The target is an HPt domain-containing protein from Arthrobacter.

Target sequence: MAALPAAAPLVDPAALQDLGVQLDSPAVAKGFARDYTKMWDQRYRSLASALERGDLAGSMDAVLSLKTSSAMVGGLRLAQLAGELEGALRAGDMDHALSLLHDVAERGDETVDELQFSYVLWES

Starting antibody Fv, numbered sequentially along each chain: VH: QVQLQQSGPELVRPGVSVKISCKGSGYTFKSSYMHWVKQSHAESLEWIGVIFAGDDETNYNQKFKDKATMTVDISSSTAYLELARLTSEDSAIYYCARQDFGEGRIDYWGQGTLVTVSS VL: DIVMTQTPKFLLVSAGDKVTITCKASQSLSNRLTWYQQKPGQSPKLLIYYASTRFAGVPDRFTGSGYGTDFTFTISTVQAEDLAVYFCQQMDSSPATFGGGTKVEIK

Modelled complex:
């Protein structure tokens, strides 16, 4: 994945906009955004728990799931951060991987907020 | 080019209902949100709610939940705002305004529809 | 509801002056703060969204800044055609409330 510009959007709308056009169903694309927002807490907790236990295989599964799902909804900054965490795990650097958790939590919360604003209508 | 064309002015008596239309053109109607906004006077804008044309899902300002009903007709690319049991406090200009799917802004507004409720 | 307190309500300025308008939110917002211009007899027009991003075609003299509860809109050198009412709107949570507006007049 090429390096993002410093001003790159938190969520790239092209990912789900293009999917909605391709499927001739913007409602289905909206559903992907909604599902991502509902699954975020579980995905983060799975990653954090595996890292805290020192479970390398579980941590790798969790970070790859996060990276893939984030890319699908256009969450480019979170997907990039997941890639950095993946790299730390492949290098065996668990201290660096753990040090990224705060940033993952912040970017994930911001990504969920943006998806809810731009795709899901605040569901309040 | 994006355009939102609203129905013409309404002069009505208290107690009746009115239905305002907003026809969108120059974009994919079912891939967008339509917001509705009330302007009572030059410095009073109130958000009524939003509807997604792709699935009819709505979010209403609680203040307007018993007053306003938003609908869409995809086949005619038209959004509607129905106002029930009108009183003089409902006299205002009503705007439709578009937010494209996945975008963080309301970018285009209709010309407004004046509703006058005479006693 | 989030209350948006917009100041000042009225500005009388000369062409070439700098205009500064402030919106304060009753609670902390993300960056989902939007500025509109409404010229006499017209519907509102989008100028700035995400607090500081200019919409396409909006001249450089219009800028926005701020975060949290304090947001500022600036016209660096006001022109005669900038006579309008300016509004902020928070889009952080439902209902998406507006500020009370600022009428800018050019003498």
């Amino acid at each position: 994945m090429a390096a993002l510009p410093a001003a790159a959007p938190l969520v790239d709308p092209a990912a789900l906009q293009d999917l909605g056009v391709q499927l001739d169903s913007p409602a289905v694309a909206k559903g992907f955004a909604r599902d991502y927002t509902k699954m975020w807490d579980q995905r983060y907790r799975s990653l954090a728990s595996a890292l805290e236990r020192g479970d390398l295989a579980g941590s790798m599964d969790a970070v790859l799931s996060l990276k893939t799902s984030s890319a699908m909804v256009g969450g480019l900054r979170l997907a990039q951060l997941a890639g950095e965490l993946e790299g730390a795990l492949r290098a065996g650097d668990m201290d660096h991987a753990l040090s990224l958790l705060h940033d993952v939590a912040e970017r994930g919360d911001e990504t969920v907020d943006e998806l809810q604003f731009s795709y899901v209508l605040w569901e309040s | 080019q994006v355009q939102l064309q609203q129905s013409g002015p309404e002069l009505v008596r208290p107690g009746v209902s009115v239905k305002i239309s907003c026809k969108g053109s120059g974009y994919t109607f079912k891939s967008s949100y339509m917001h509705w906004v009330k302007q009572s006077h030059a410095e009073s804008l109130e958000w009524i709610g939003v509807i997604f044309a792709g699935d009819d899902e709505t979010n209403y300002n609680q203040k307007f939940k018993d007053k306003a009903t938003m609908t869409v007709d995809i086949s005619s690319s038209t959004a509607y705002l129905e106002l029930a049991r009108l009183t003089s406090e409902d006299s205002a200009i009503y705007y439709c305004a578009r937010q494209d799917f996945g975008e963080g802004r309301i970018d285009y507004w209709g010309q407004g529809t004046l509703v006058t409720v005479s006693s | 509801d989030i209350v948006m307190t917009q100041t000042p309500k009225f500005l009388l300025v000369s062409a070439g002056d700098k205009v500064t308008i402030t919106c304060k939110a009753s609670q902390s917002l993300s960056n989902r703060l939007t500025w509109y211009q409404q010229k006499p007899g017209q519907s509102p027009k989008l100028l700035i969204y995400y607090a500081s991003t200019r919409f396409a075609g909006v001249p450089d003299r219009f800028t926005g800044s701020g975060y949290g509860t304090d947001f500022t809109f600036t016209i660096s050198t006001v022109q005669a055609e900038d006579l309008a009412v300016y509004f902020c709107q928070q889009m952080d949570s439902s209902p998406a409330t507006f500020g009370g507006g600022t009428k800018v007049e050019i003498k």

All structures and binding outcomes here are predictions, with no experimental measurement behind them.

## Design 1

Heavy Tyr33 in CDR-H1 hydrogen-bonds to the target's Tyr119 backbone and contacts Tyr119 and Leu121. Light Met91 in CDR-L3 meets target Phe117 and bonds through its backbone to Trp122. With heavy Y33N/light M91F, is predicted binding tightened or loosened?

Result: Seemingly neither, so the parent sequence stays. Asn33 only grazes the target, while Phe91 adds packing against Trp122. A loss and a gain may cancel.

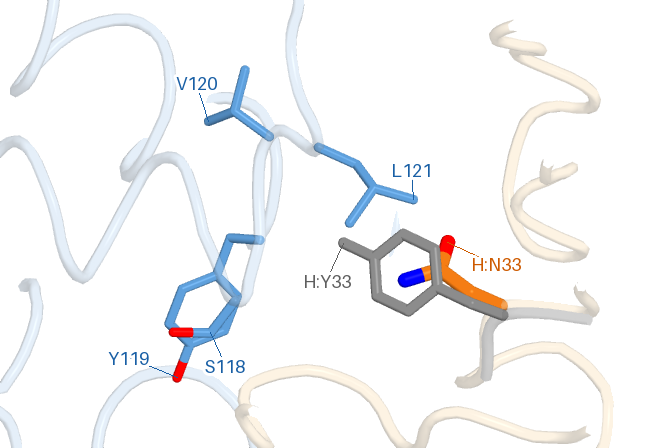
Heavy Y33N near target Tyr119 and Leu121, with the old side chain gray, the new one orange and target residues blue. Dashes in these pictures mark polar contacts in a single prediction; the discussion ignores those that don't recur across predictions.

## Design 2

Heavy Glu57 in CDR-H2 forms salt bridges with target Lys30 and Arg34, and heavy Gly102 in CDR-H3 makes a backbone hydrogen bond with target Ser118. Does heavy E57D/G102L improve, impair or maintain predicted binding?

Result: It likely impairs it. Asp57 keeps both bridges. Leu102 meets target Pro13, Gln17 and Tyr119, but the Ser118 bond disappears, as do its neighbors' hydrogen bonds to Gln17. Leucine may crowd the loop, though neither replacement is tested alone.

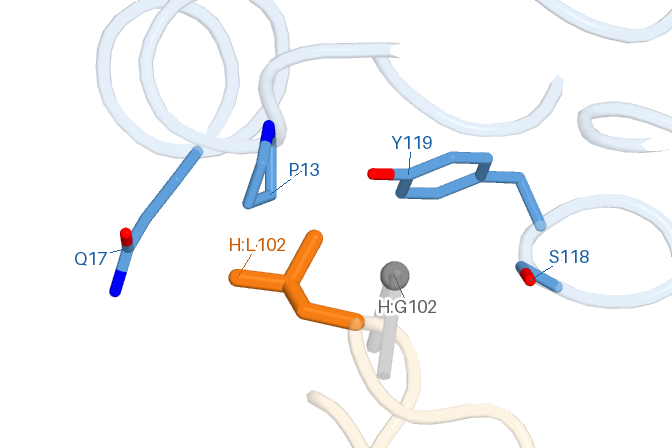
Heavy G102L near target Pro13, Gln17, Ser118 and Tyr119.

## Design 3

Heavy Asp55 in CDR-H2 also pairs with target Lys30. Should we expect heavy D55P to keep, gain or lose binding?

Result: It is likely to lose a great deal. Pro55 rests against target Ala27 and cannot form the salt bridge. Both the missing charge and proline's constraint on the backbone could contribute.

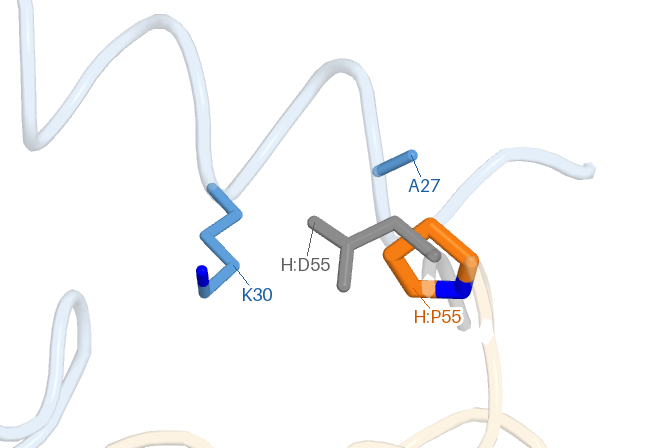
Heavy D55P near target Ala27 and Lys30.

## Design 4

Heavy Phe52 in CDR-H2 lies against Pro26 and Lys30 on a target helix. Is heavy F52I predicted to bind more strongly than the parent sequence?

Result: No, far more weakly. The variant cannot be placed reliably, so its contacts are unknown. Branched isoleucine may be a poor substitute for a flat ring against proline and lysine's hydrocarbon stem.

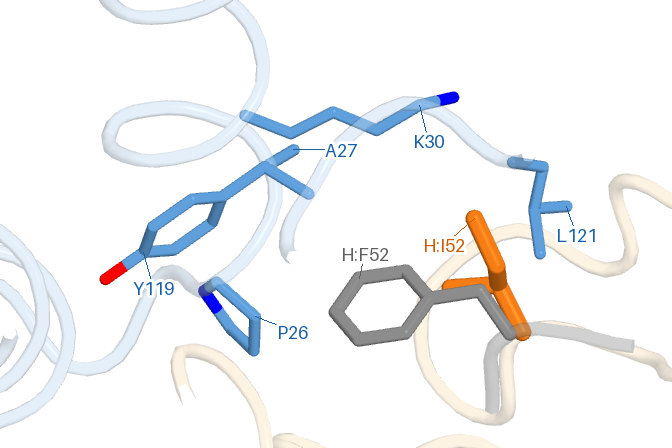
Heavy F52I near target Pro26 and Lys30.

## Design 5

In CDR-L3, light Asp92 brushes target Trp122 and light Ser94 packs against it. How would predicted binding shift with light D92N/S94R?

Result: It would probably strengthen, and this becomes the parent sequence. Arg94 contacts target Leu121 and Trp122 and hydrogen-bonds to the backbone of Leu121 and Glu123. Asn92 makes little contact, but removing a negative charge may suit this acidic target. Either replacement could be responsible.

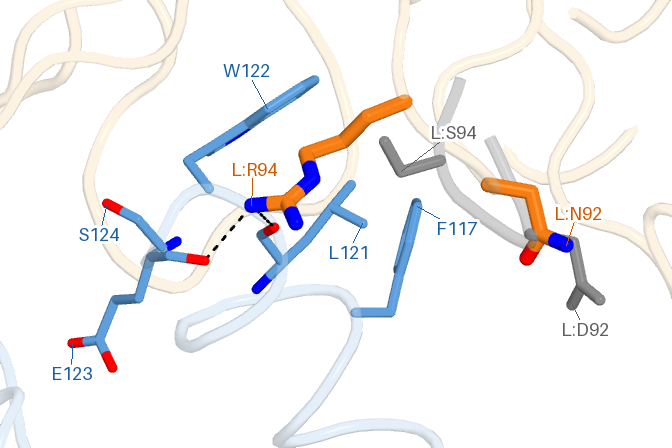
Light D92N/S94R near target Leu121, Trp122 and Glu123.

## Design 6

In CDR-H3, heavy Phe101 nestles among target Leu16, Gln17, Ala29, Lys30 and Tyr119, while heavy Gly104 skims Phe117. Does heavy F101P/G104D reduce predicted binding?

Result: Yes, sharply, and no dependable model of the complex emerges. Losing the ring, stiffening the loop and replacing a flexible glycine with an acid are all plausible causes.

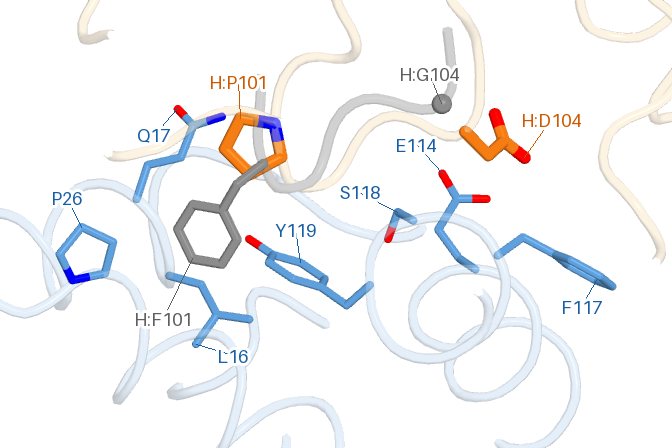
Heavy F101P/G104D near target Leu16, Gln17, Phe117 and Tyr119.

## Design 7

Heavy Ser31 in CDR-H1 touches target Pro26. With heavy S31F, is modelled binding tightened or loosened?

Result: Tightened, by the look of it, and Phe31 joins the parent sequence. The ring keeps Pro26 and reaches target Gly20 and Val21. Covering this nonpolar patch probably outweighs the loss of a hydrogen bond from heavy Lys30 to the target's Asp24 backbone.

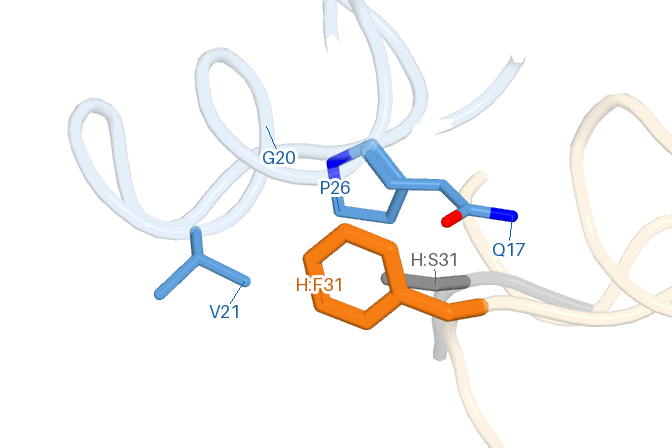
Heavy S31F near target Gly20, Val21 and Pro26.

## Design 8

Light Met91 now contacts target Trp122, and light Arg94 holds the backbone on either side of it. Does light M91L/R94S improve, impair or maintain predicted binding?

Result: It likely improves it, and both replacements carry forward. Leu91 settles against target Phe117, and Ser94 touches Trp122 without arginine's hydrogen bonds. Heavy Glu57 regains a bridge to target Arg34 that was lost in Design 5. Leucine may fit Phe117 better, though its share is not isolated, and Arg94 appears dispensable.

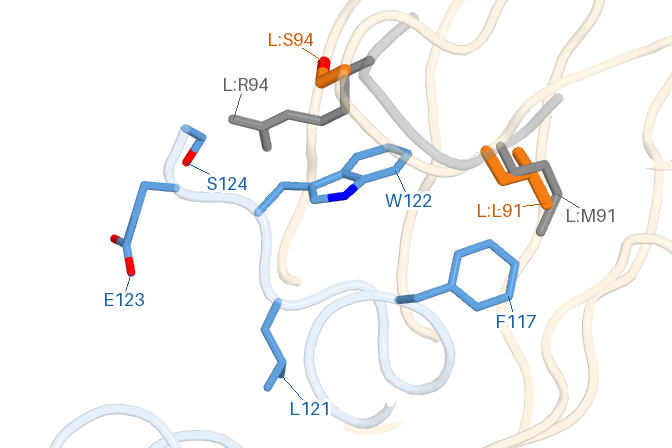
Light M91L/R94S near target Phe117, Leu121, Trp122 and Glu123.

## Design 9

Heavy Lys30 in CDR-H1 forms a salt bridge with target Asp24 and touches Pro26. Heavy Phe52 lies against target Pro26 and Lys30. Is heavy K30T/F52Y expected to keep, gain or lose binding?

Result: It is likely to lose heavily. Thr30 gives up the bridge and scarcely reaches Pro26. Tyr52 keeps the ring contacts and adds a hydrogen bond to the Pro26 backbone. The lost bridge is a natural suspect, but the added hydroxyl could also carry a cost.

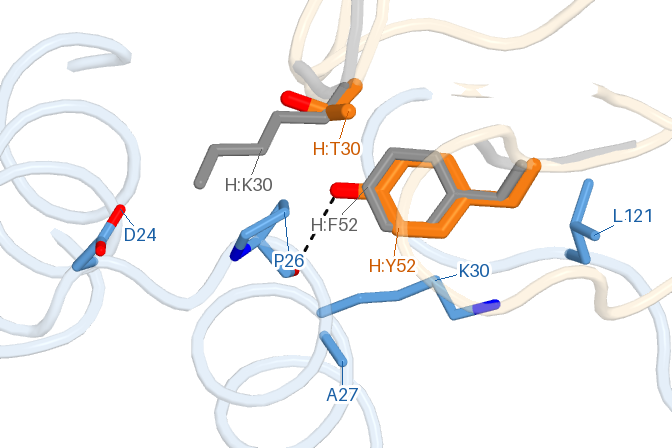
Heavy K30T/F52Y near target Asp24, Pro26 and Lys30.

## Design 10

Heavy Phe101 still sits among target Leu16, Gln17, Ala29, Lys30 and Tyr119, while heavy Gly102 now only skims Pro13, Ser118 and Tyr119. Is heavy F101L/G102T a stronger predicted binder than the parent sequence?

Result: No, much weaker. Leu101 retains only Tyr119. Thr102 meets Pro13, Gln17 and Tyr119 and hydrogen-bonds to Gln17 and Ser118. These additions apparently cannot replace the ring's packing, and threonine may itself strain the loop.

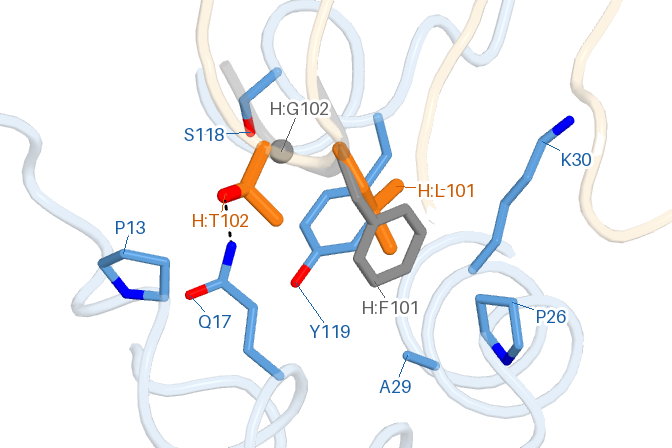
Heavy F101L/G102T near target Pro13, Gln17, Ala29, Lys30 and Tyr119.

## Design 11

Heavy Gly102 has no side chain and only glancing contact with target Pro13, Ser118 and Tyr119. How would predicted binding shift with heavy G102K alone?

Result: It would likely weaken greatly. Lys102 presses against Pro13 and Gln17 without forming a salt bridge, and heavy Phe101 loses target Leu16. Glycine's small size or backbone freedom probably lets its neighbor seat properly.

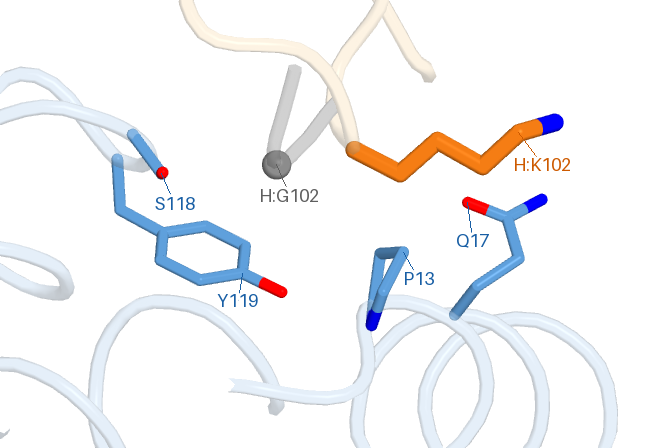
Heavy G102K near target Pro13, Gln17, Ser118 and Tyr119.

## Design 12

Heavy Phe31 covers target Gln17, Gly20, Val21 and Pro26, and heavy Gly102 sits close to Pro13, Ser118 and Tyr119. Does heavy F31S/G102I reduce predicted binding?

Result: Yes, severely. Ser31 keeps only Pro26, undoing the replacement from Design 7. Ile102 meets Pro13 and Gln17, while heavy Phe101 loses Gln17, which again suggests crowding. Both replacements probably contribute.

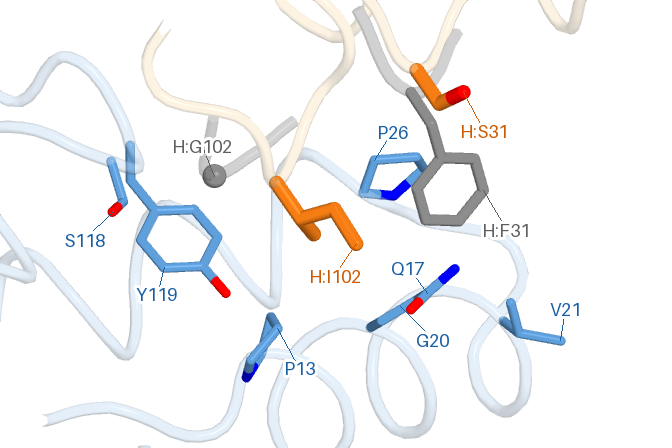
Heavy F31S/G102I near target Pro13, Gln17, Gly20, Val21 and Pro26.

## Design 13

Light Ser93 in CDR-L3 just brushes target Trp122. With light S93R, is predicted binding tightened or loosened?

Result: Seemingly neither, and the parent sequence stands. Arg93 makes the same faint contact, so its length and charge apparently find no partner.

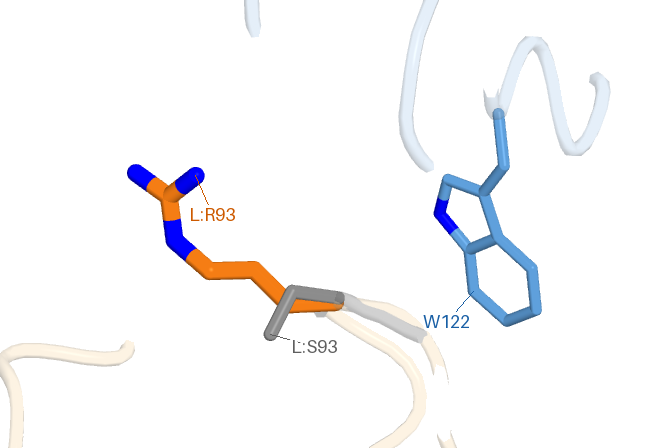
Light S93R near target Trp122.

## Design 14

Heavy Gln99 in CDR-H3 lightly touches target Phe117, Ser118 and Val120. Does heavy Q99H improve, impair or maintain predicted binding?

Result: It likely maintains it, and Gln99 stays. His99 is just as loosely engaged, which may explain the tolerance. Heavy Glu103 gains a hydrogen bond to target Gln17 without evident benefit.

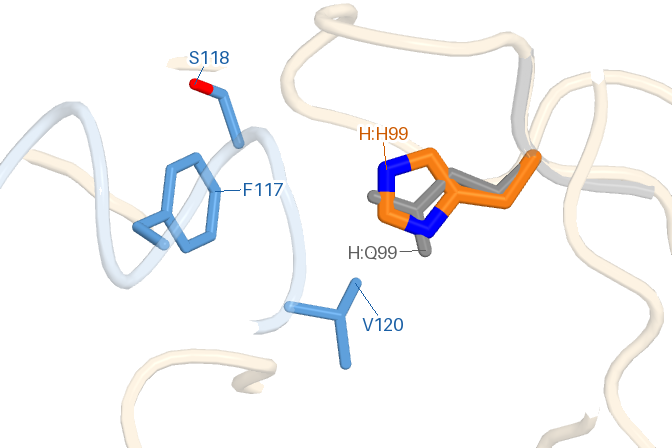
Heavy Q99H near target Phe117, Ser118 and Val120.

## What the target wants

The best is Design 8, carrying heavy S31F and light M91L/D92N. It has a confidently modelled interface and is predicted to bind far better than the starting antibody.

Final sequence: VH: QVQLQQSGPELVRPGVSVKISCKGSGYTFKFSYMHWVKQSHAESLEWIGVIFAGDDETNYNQKFKDKATMTVDISSSTAYLELARLTSEDSAIYYCARQDFGEGRIDYWGQGTLVTVSS VL: DIVMTQTPKFLLVSAGDKVTITCKASQSLSNRLTWYQQKPGQSPKLLIYYASTRFAGVPDRFTGSGYGTDFTFTISTVQAEDLAVYFCQQLNSSPATFGGGTKVEIK

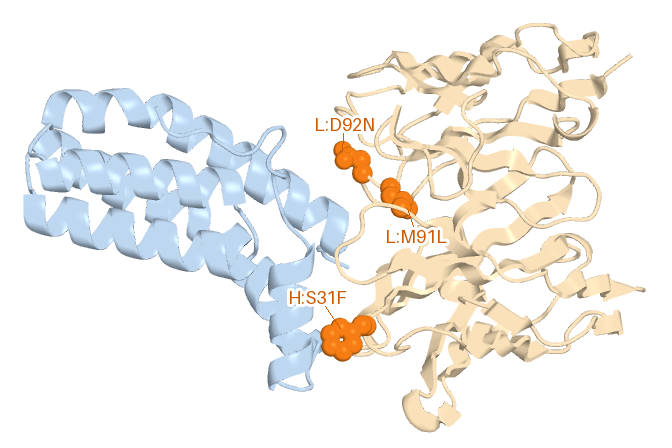
The final complex, with the target pale blue, the binder pale orange and side chains that differ from the start as orange spheres.

The predictions favor phenylalanine at three heavy-chain positions: 31 over target Gly20, Val21 and Pro26, 52 against Pro26 and Lys30, and 101 among Leu16, Ala29 and Tyr119. Single replacements support the first two, while 101 changes only in pairs. They also favor keeping complementary charges, with heavy Lys30 facing target Asp24, heavy Asp55 facing target Lys30, and heavy Glu57 facing target Lys30 and Arg34.

On the light chain, the favored design places hydrophobic Leu91 against target Phe117, neutral asparagine at 92 and small Ser94 beside target Trp122. Light Arg32 and Tyr50 engage target Glu114 and Phe117, but their importance is untested. Light 93 and heavy 99 tolerate the replacements tried.

The predictions argue against proline at heavy 55, giving up the phenylalanine rings, and adding a side chain at heavy Gly102. Every design that replaces this glycine gains contacts there, yet is predicted to bind worse.